Biochemist: The target is the type VI secretion system lipoprotein TssJ, from an unclassified Variovorax.

Target sequence: MTTVAVSLTAGPDANPDARGRASPLTVRVYALKSPGPFEGADFFSLFEKDQATLGAELVQREEVLLRPGESKKLDFNLPPDAKAIGVMAAFRDLDRARWREVRPVTTGKAQSLDVLLGARQMRIDAK

Starting binder: DEDERAEFEIYVDLYEAMKRRFLRRYRRLRGGERREYRREYKRRLRRFLAEAGNPELREYFRRQ

Modelled complex:
Amino acid sequence: MTTVAVSLTAGPDANPDARGRASPLTVRVYALKSPGPFEGADFFSLFEKDQATLGAELVQREEVLLRPGESKKLDFNLPPDAKAIGVMAAFRDLDRARWREVRPVTTGKAQSLDVLLGARQMRIDAK
Amino acid sequence: DEDERAEFEIYVDLYEAMKRRFLRRYRRLRGGERREYRREYKRRLRRFLAEAGNPELREYFRRQ
């Protein structure tokens, strides 16, 4: 069993509209057997049909909505074949956004990931 | 309300991004590849509208 605590925090400037006003952001967190299908998929394949796109590699799927400045925590208890956490965010300025990141997971270790979501990018800090 | 309005506007922005990506490639294609790419785009648009699940979004895109 592998435990992973994922903290998701949207900055005060998250997901801005054309006038620079921050807006809510949909974030999905995937526990994966391998990152390949997640890293290779285009945004709309994941957004529209992530289970079909990820196929057998998908172990667990969680989705949250974050308002600017909001934080939420997700806890994963994963089987040993889960090897990565992939995070995607539906940034509205999609063509300029770094909307996807992935981090490896060490089997059998308790781990924490801090996901920070800004205007058009995310960062994952492993602890 | 405000949450529904924000969701609507966000989905519109995502749709416009999908459309821009489609047009950039579509313009460079010819013949059978062009027709197949247009069919793929239409399938994606239908899925996007179904995922949104919002009657206002469906009405908006119907006018496009």
């Amino acid at each position: 069993m592998t435990t992973v605590a994922v903290s998701l925090t949207a900055g005060p400037d998250a997901n801005p509209d054309a006038r620079g006003r921050a807006s809510p952001l949909t974030v999905r967190v995937y526990a994966l057997k391998s990152p390949g299908p997640f890293e290779g998929a285009d945004f709309f394949s994941l957004f529209e049909k992530d289970q079909a796109t990820l196929g057998a590699e998908l172990v667990q799927r969680e989705e949250v909505l974050l308002r600017p400045g909001e934080s939420k925590k997700l806890d994963f208890n994963l089987p040993p074949d889960a090897k990565a956490i992939g995070v995607m965010a539906a940034f509205r300025d999609l063509d300029r956004a770094r909307w996807r990141e992935v981090r490896p997971v060490t089997t059998g270790k308790a781990q924490s990931l801090d996901v920070l979501l800004g205007a058009r990018q995310m960062r994952i800090d492993a602890k | 309300d405000e949450d529904e309005r924000a969701e609507f506007e966000i989905y519109v922005d995502l749709y416009e991004a999908m459309k821009r990506r489609f047009l950039r490639r579509y313009r460079r294609l010819r013949g059978g590849e062009r027709r197949e790419y247009r069919r793929e785009y239409k399938r994606r648009l239908r899925r996007f509208l179904a995922e949104a699940g919002n009657p206002e979004l469906r009405e908006y895109f119907r006018r496009q």

Structural biologist: Every structure and outcome here is a computed prediction, not a measurement.

Biochemist: What does the first round's mutation, R44->Y, do?

Structural biologist: Predicted binding is far weaker. The binder's R44, on helix 2, forms a salt bridge with target D42 and a hydrogen bond to target S45. With tyrosine, no reliable binding mode emerges, perhaps because a rigid ring fits poorly there.

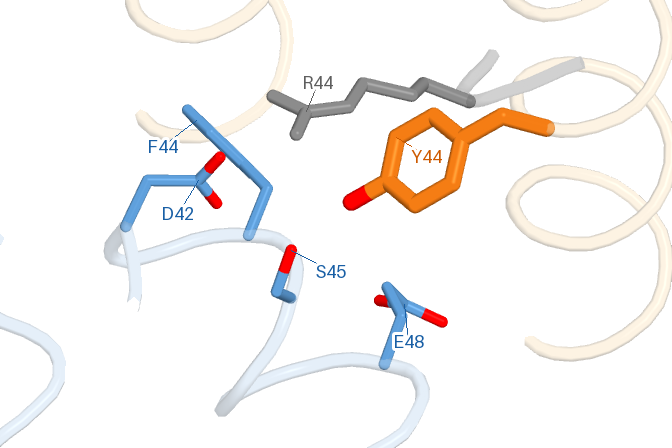
R44->Y near target D42, F44, S45 and E48, with the old side chain gray, the new one orange and target residues blue. These views use one predicted model apiece and draw its polar contacts as dashes; the text follows the consensus of the predictions, so the two can differ.

Biochemist: And R20->Y, again from the starting design?

Structural biologist: It also makes predicted binding much weaker. On helix 1, R20 pairs with the target's D95. Tyrosine cannot supply that positive charge, which may be why the binder's placement becomes uncertain.

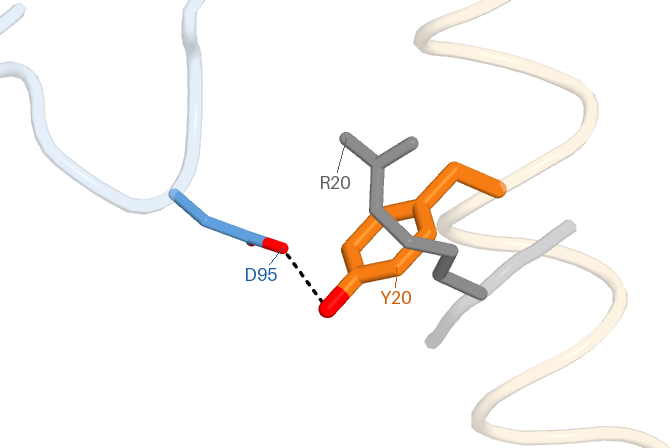
R20->Y beside target D95.

Biochemist: Next comes A17->T + M18->A + R44->M.

Structural biologist: Predicted binding falls sharply, with no trustworthy complex. Originally, A17 rests against target L94 and M18 against target F44. Shortening M18 could remove hydrophobic cover, and methionine cannot reproduce R44's salt bridge, but the three effects are inseparable.

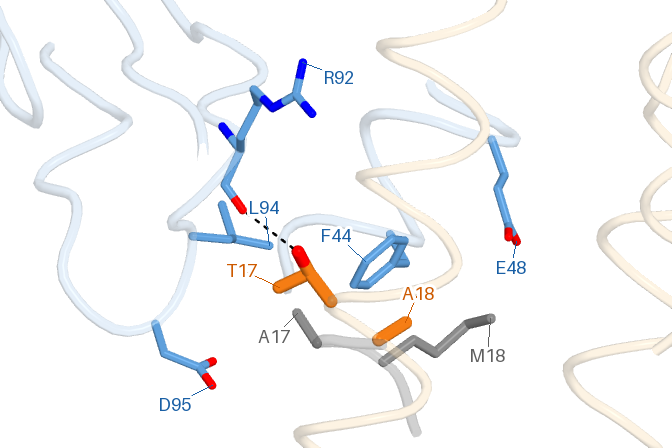
A17->T and M18->A with target F44, L94 and D95.

Biochemist: How about D13->N + L14->I?

Structural biologist: Predicted binding is weaker. Neutral N13 still touches target R92 but loses aspartate's salt bridge. At binder position 14, branched isoleucine keeps target F47 while trading target F43 for F44. Neighbours shift too: R21 gains a bridge to target D42, while A17 loses target L94 and R20 loses target D95.

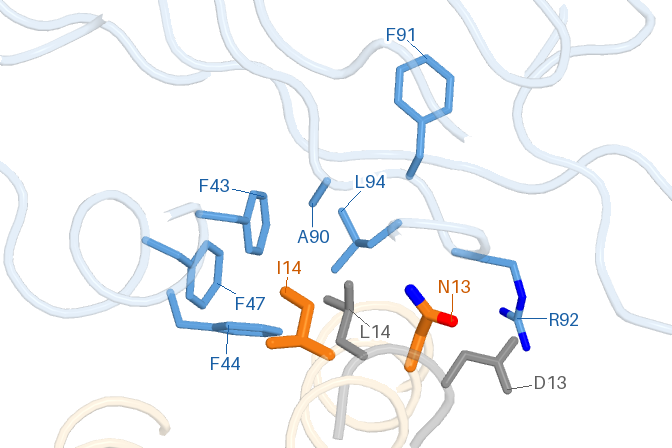
D13->N + L14->I near target F43, F44, F47 and R92.

Biochemist: What happens with R47->H + F48->L?

Structural biologist: Predicted binding is about the same, so neither is kept. Histidine gives up a salt bridge to target E48 but also avoids arginine's like-charge encounter with target K49, possibly an even trade. L48 leans on target E48, whereas phenylalanine met target F47. The binder's D3 also loses its bridge to target R67.

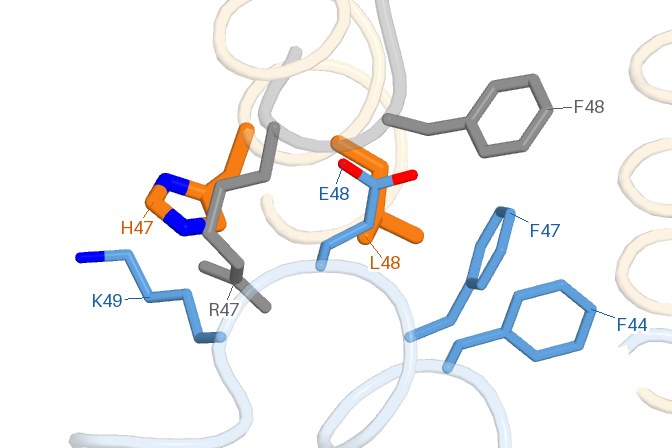
R47->H + F48->L facing target F44, F47, E48 and K49.

Biochemist: And D13->R + R44->L?

Structural biologist: Much weaker predicted binding, and no dependable pose. Both positions lose their salt bridges, and the binder now presents a positive charge where target R92 had an acidic partner. Repulsion is plausible, though either mutation could be responsible.

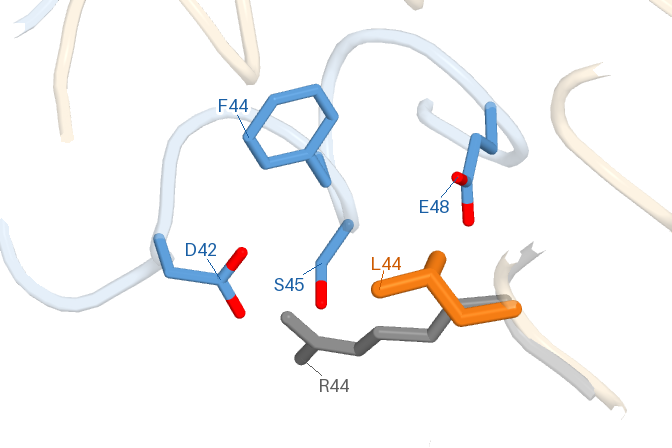
R44->L, overlaid on the earlier pose, near target D42, F44, S45 and E48.

Biochemist: What about Y11->H + R20->Q + R24->S?

Structural biologist: Predicted binding weakens, and the binder sits differently. H11 lacks tyrosine's contact with target F47. Q20 hydrogen-bonds to target R92 instead of pairing with target D95, while position 24 stays peripheral. Losing the aromatic contact or the charge pair may explain the shift.

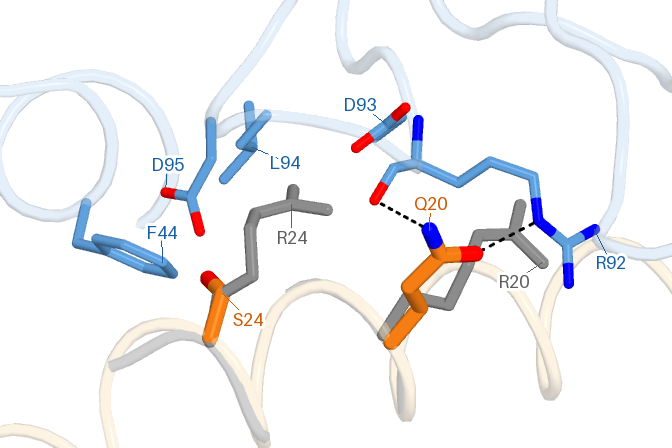
R20->Q and R24->S near target R92, L94 and D95, with the old binder overlaid on the new pose.

Biochemist: The next round is R44->Q.

Structural biologist: Predicted binding is stronger, and this becomes the current lead. Glutamine gives up the links to target D42 and S45 and lies against target F44, which the binder's F48 now reaches too. So that salt bridge is dispensable, and its loss alone cannot explain the earlier results. A modest polar side chain may suit this border between aromatic and charged residues.

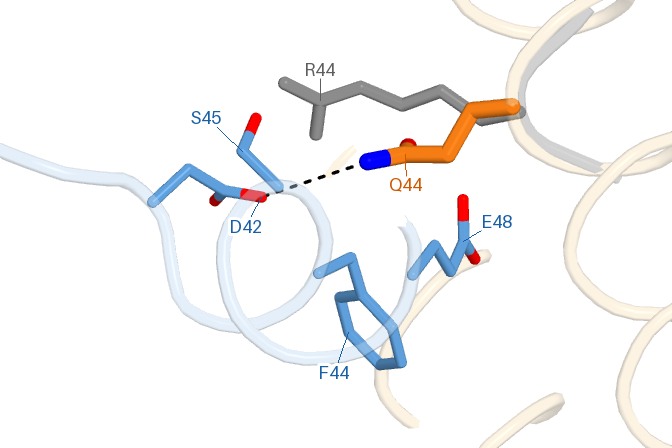
R44->Q among target D42, F44, S45 and E48.

Biochemist: With Q44 in place, what does A17->L do?

Structural biologist: It leaves predicted binding far weaker, without a credible docked arrangement. Alanine sits against target L94, and leucine probably needs more room than that spot offers.

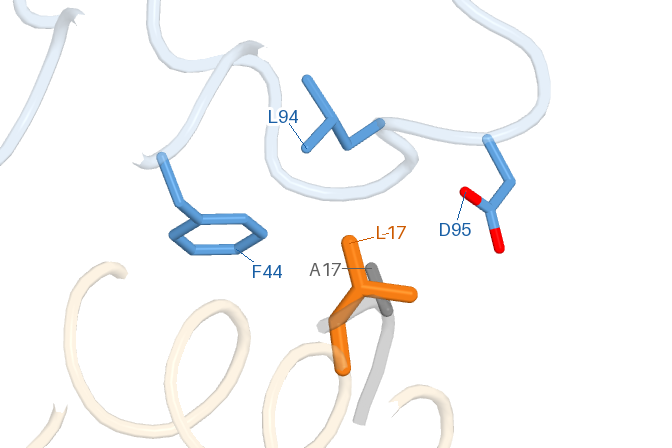
A17->L near target F44, L94 and D95.

Biochemist: And E9->Q + I10->R?

Structural biologist: Predicted binding drops steeply, and the pose is unresolved. E9 only grazes target R92, but I10 nestles against both target P24 and R92. Putting a cation in that nonpolar contact, beside another arginine, is the likelier cause, though it isn't isolated.

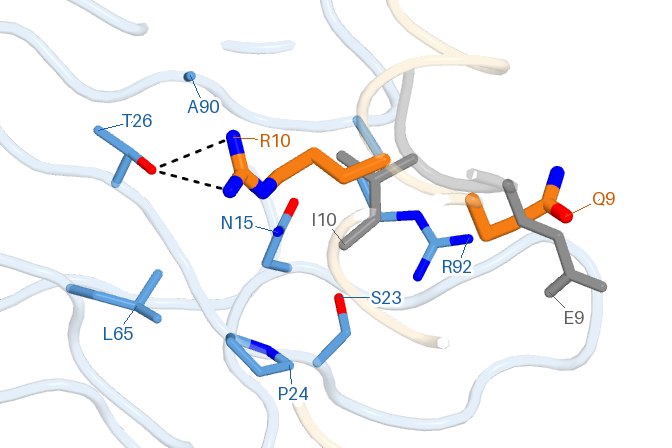
E9->Q + I10->R near target P24, T26 and R92.

Biochemist: How does D3->L + F48->L + E51->V fare?

Structural biologist: Predicted binding strengthens, and all three join the current lead. D3 has no stable contact by this stage, whereas leucine reaches target P24 and L65. L48 keeps target F47, drops target F44 and makes a backbone hydrogen bond to target E48. V51 meets target F47 and E48, replacing an acid that merely skimmed the acidic E48. The binder's R21 also gains a bridge to target D42. Wider hydrophobic coverage probably helps, but the credit is shared.

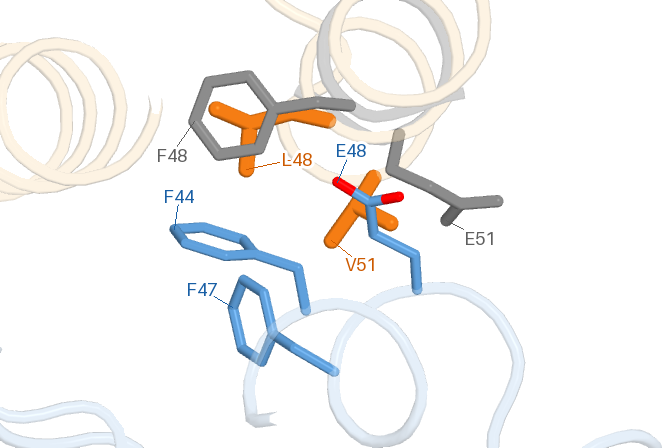
F48->L and E51->V against target F44, F47 and E48.

Biochemist: What about L49->V?

Structural biologist: Predicted binding is essentially unchanged. Neither side chain consistently reaches the target, and the current lead keeps leucine.

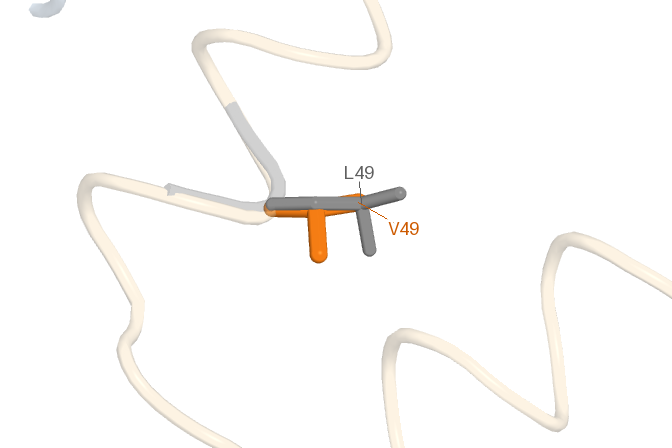
L49->V, with no target residue near enough to draw.

Biochemist: Then A17->S + R21->W?

Structural biologist: Far weaker predicted binding, with no convincing complex. The binder's R21 bridges target D42 and D95 and, like A17, touches target L94. Tryptophan removes that charge and adds bulk, while serine puts a hydroxyl against the leucine. Either could hurt.

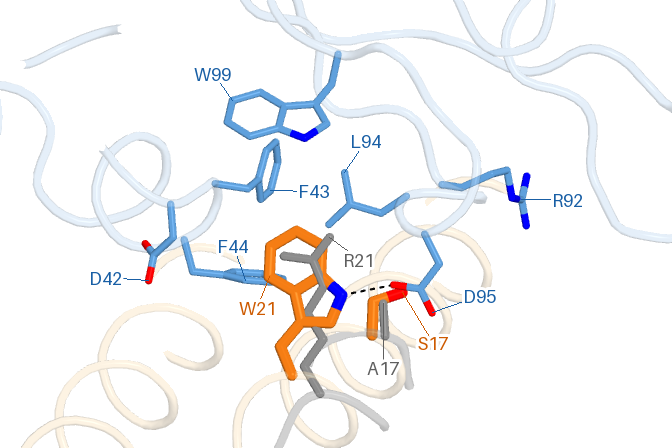
A17->S + R21->W near target D42, F44, L94 and D95.

Biochemist: And E16->K + A17->T?

Structural biologist: This pair gives stronger predicted binding and is carried forward. Position 16 makes no lasting contact either way. T17 keeps target L94, so threonine fits here despite appearing in the earlier weaker triple. The binder's L14 loses target F47 and R21 loses target L94, so the contacts don't explain the gain.

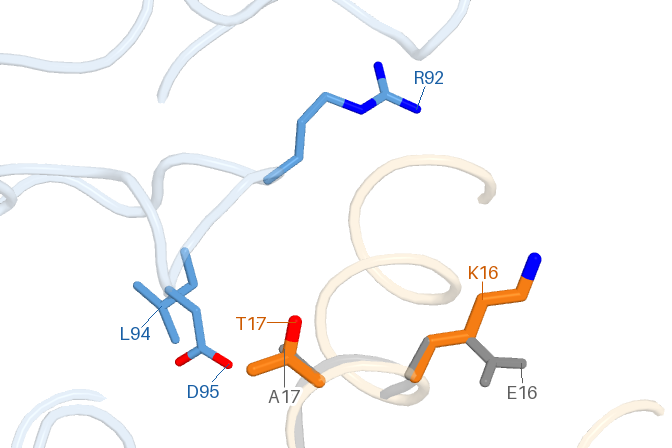
E16->K + A17->T near target R92, L94 and D95.

Biochemist: What comes of E7->M + Y15->A?

Structural biologist: Predicted binding is stronger, and the current lead takes both. E7 only brushes target L65, whereas methionine settles against target P24 and L65, a nonpolar patch that should suit it better. Position 15 has no regular contact before or after. Elsewhere, L48 gains target F44 and E9 loses a backbone hydrogen bond to target R92. M7 is the plausible contributor, though never tested alone.

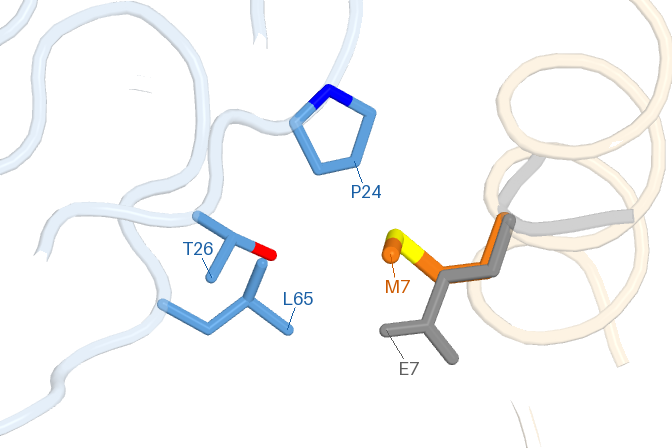
E7->M beside target P24, T26 and L65.

Biochemist: How about D1->N + A6->E + Y37->H?

Structural biologist: Predicted binding stays about level, and none is adopted. E6 touches target P24 just as alanine does, while binder positions 1 and 37 make no persistent contact.

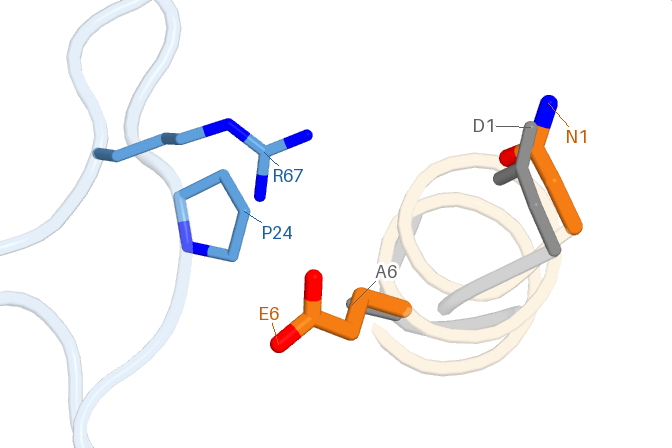
D1->N and A6->E with target P24 and R67.

Biochemist: And R25->K + Y26->L?

Structural biologist: There is no appreciable change in predicted binding. Both helix 1 positions remain outside the interface, so the current lead stands.

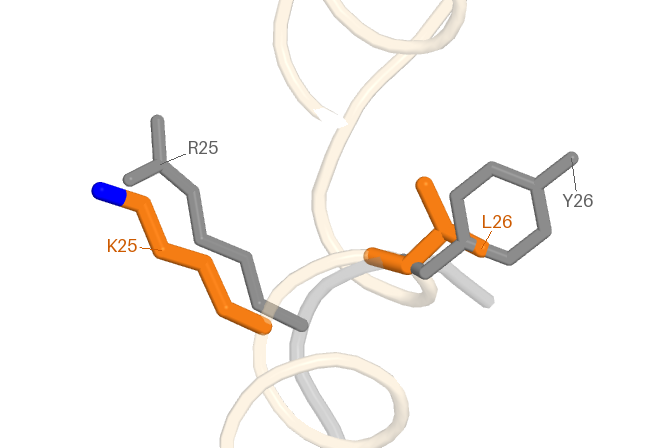
R25->K + Y26->L, with no target residue close enough to show.

Biochemist: Which design is best overall?

Structural biologist: The one carrying D3->L + E7->M + Y15->A + E16->K + A17->T + R44->Q + F48->L + E51->V. Its predicted binding is far stronger than the starting design's, and its interface is modelled with confidence.

Final binder: DELERAMFEIYVDLAKTMKRRFLRRYRRLRGGERREYRREYKRQLRRLLAVAGNPELREYFRRQ

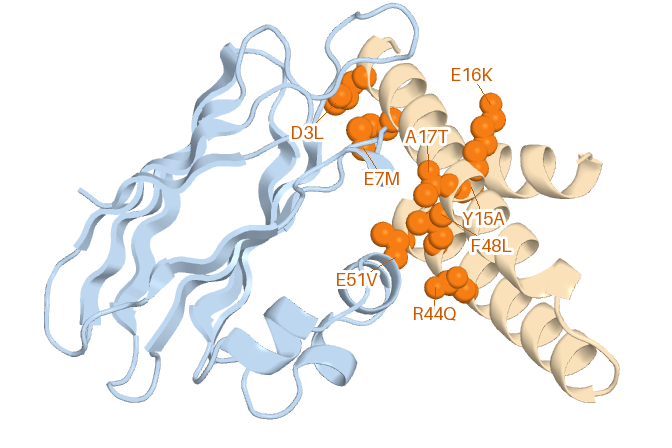
The final complex, with the target pale blue, the binder pale orange and the changed side chains as orange spheres.

Biochemist: So what does this target want from a binder?

Structural biologist: The predictions favor broad hydrophobic coverage flanked by complementary charges. The binder's L3, M7 and I10 cover the target patch around P24 and L65. Its Y11, L14, M18, L48 and V51 cover the target's aromatic cluster of F43, F44 and F47. Binder position 17 suits a compact residue, alanine or threonine, against target L94, and position 44 suits glutamine against target F44. For charge, the predictions favor an acid at binder position 13 opposite target R92, and arginine at 21 between target D42 and D95.

They disfavor tyrosine at binder position 20 or 44, and leucine at 17. With less certainty, since these came in combinations, avoid positive charges at 10 or 13, tryptophan at 21, and shrinking Y11 or M18.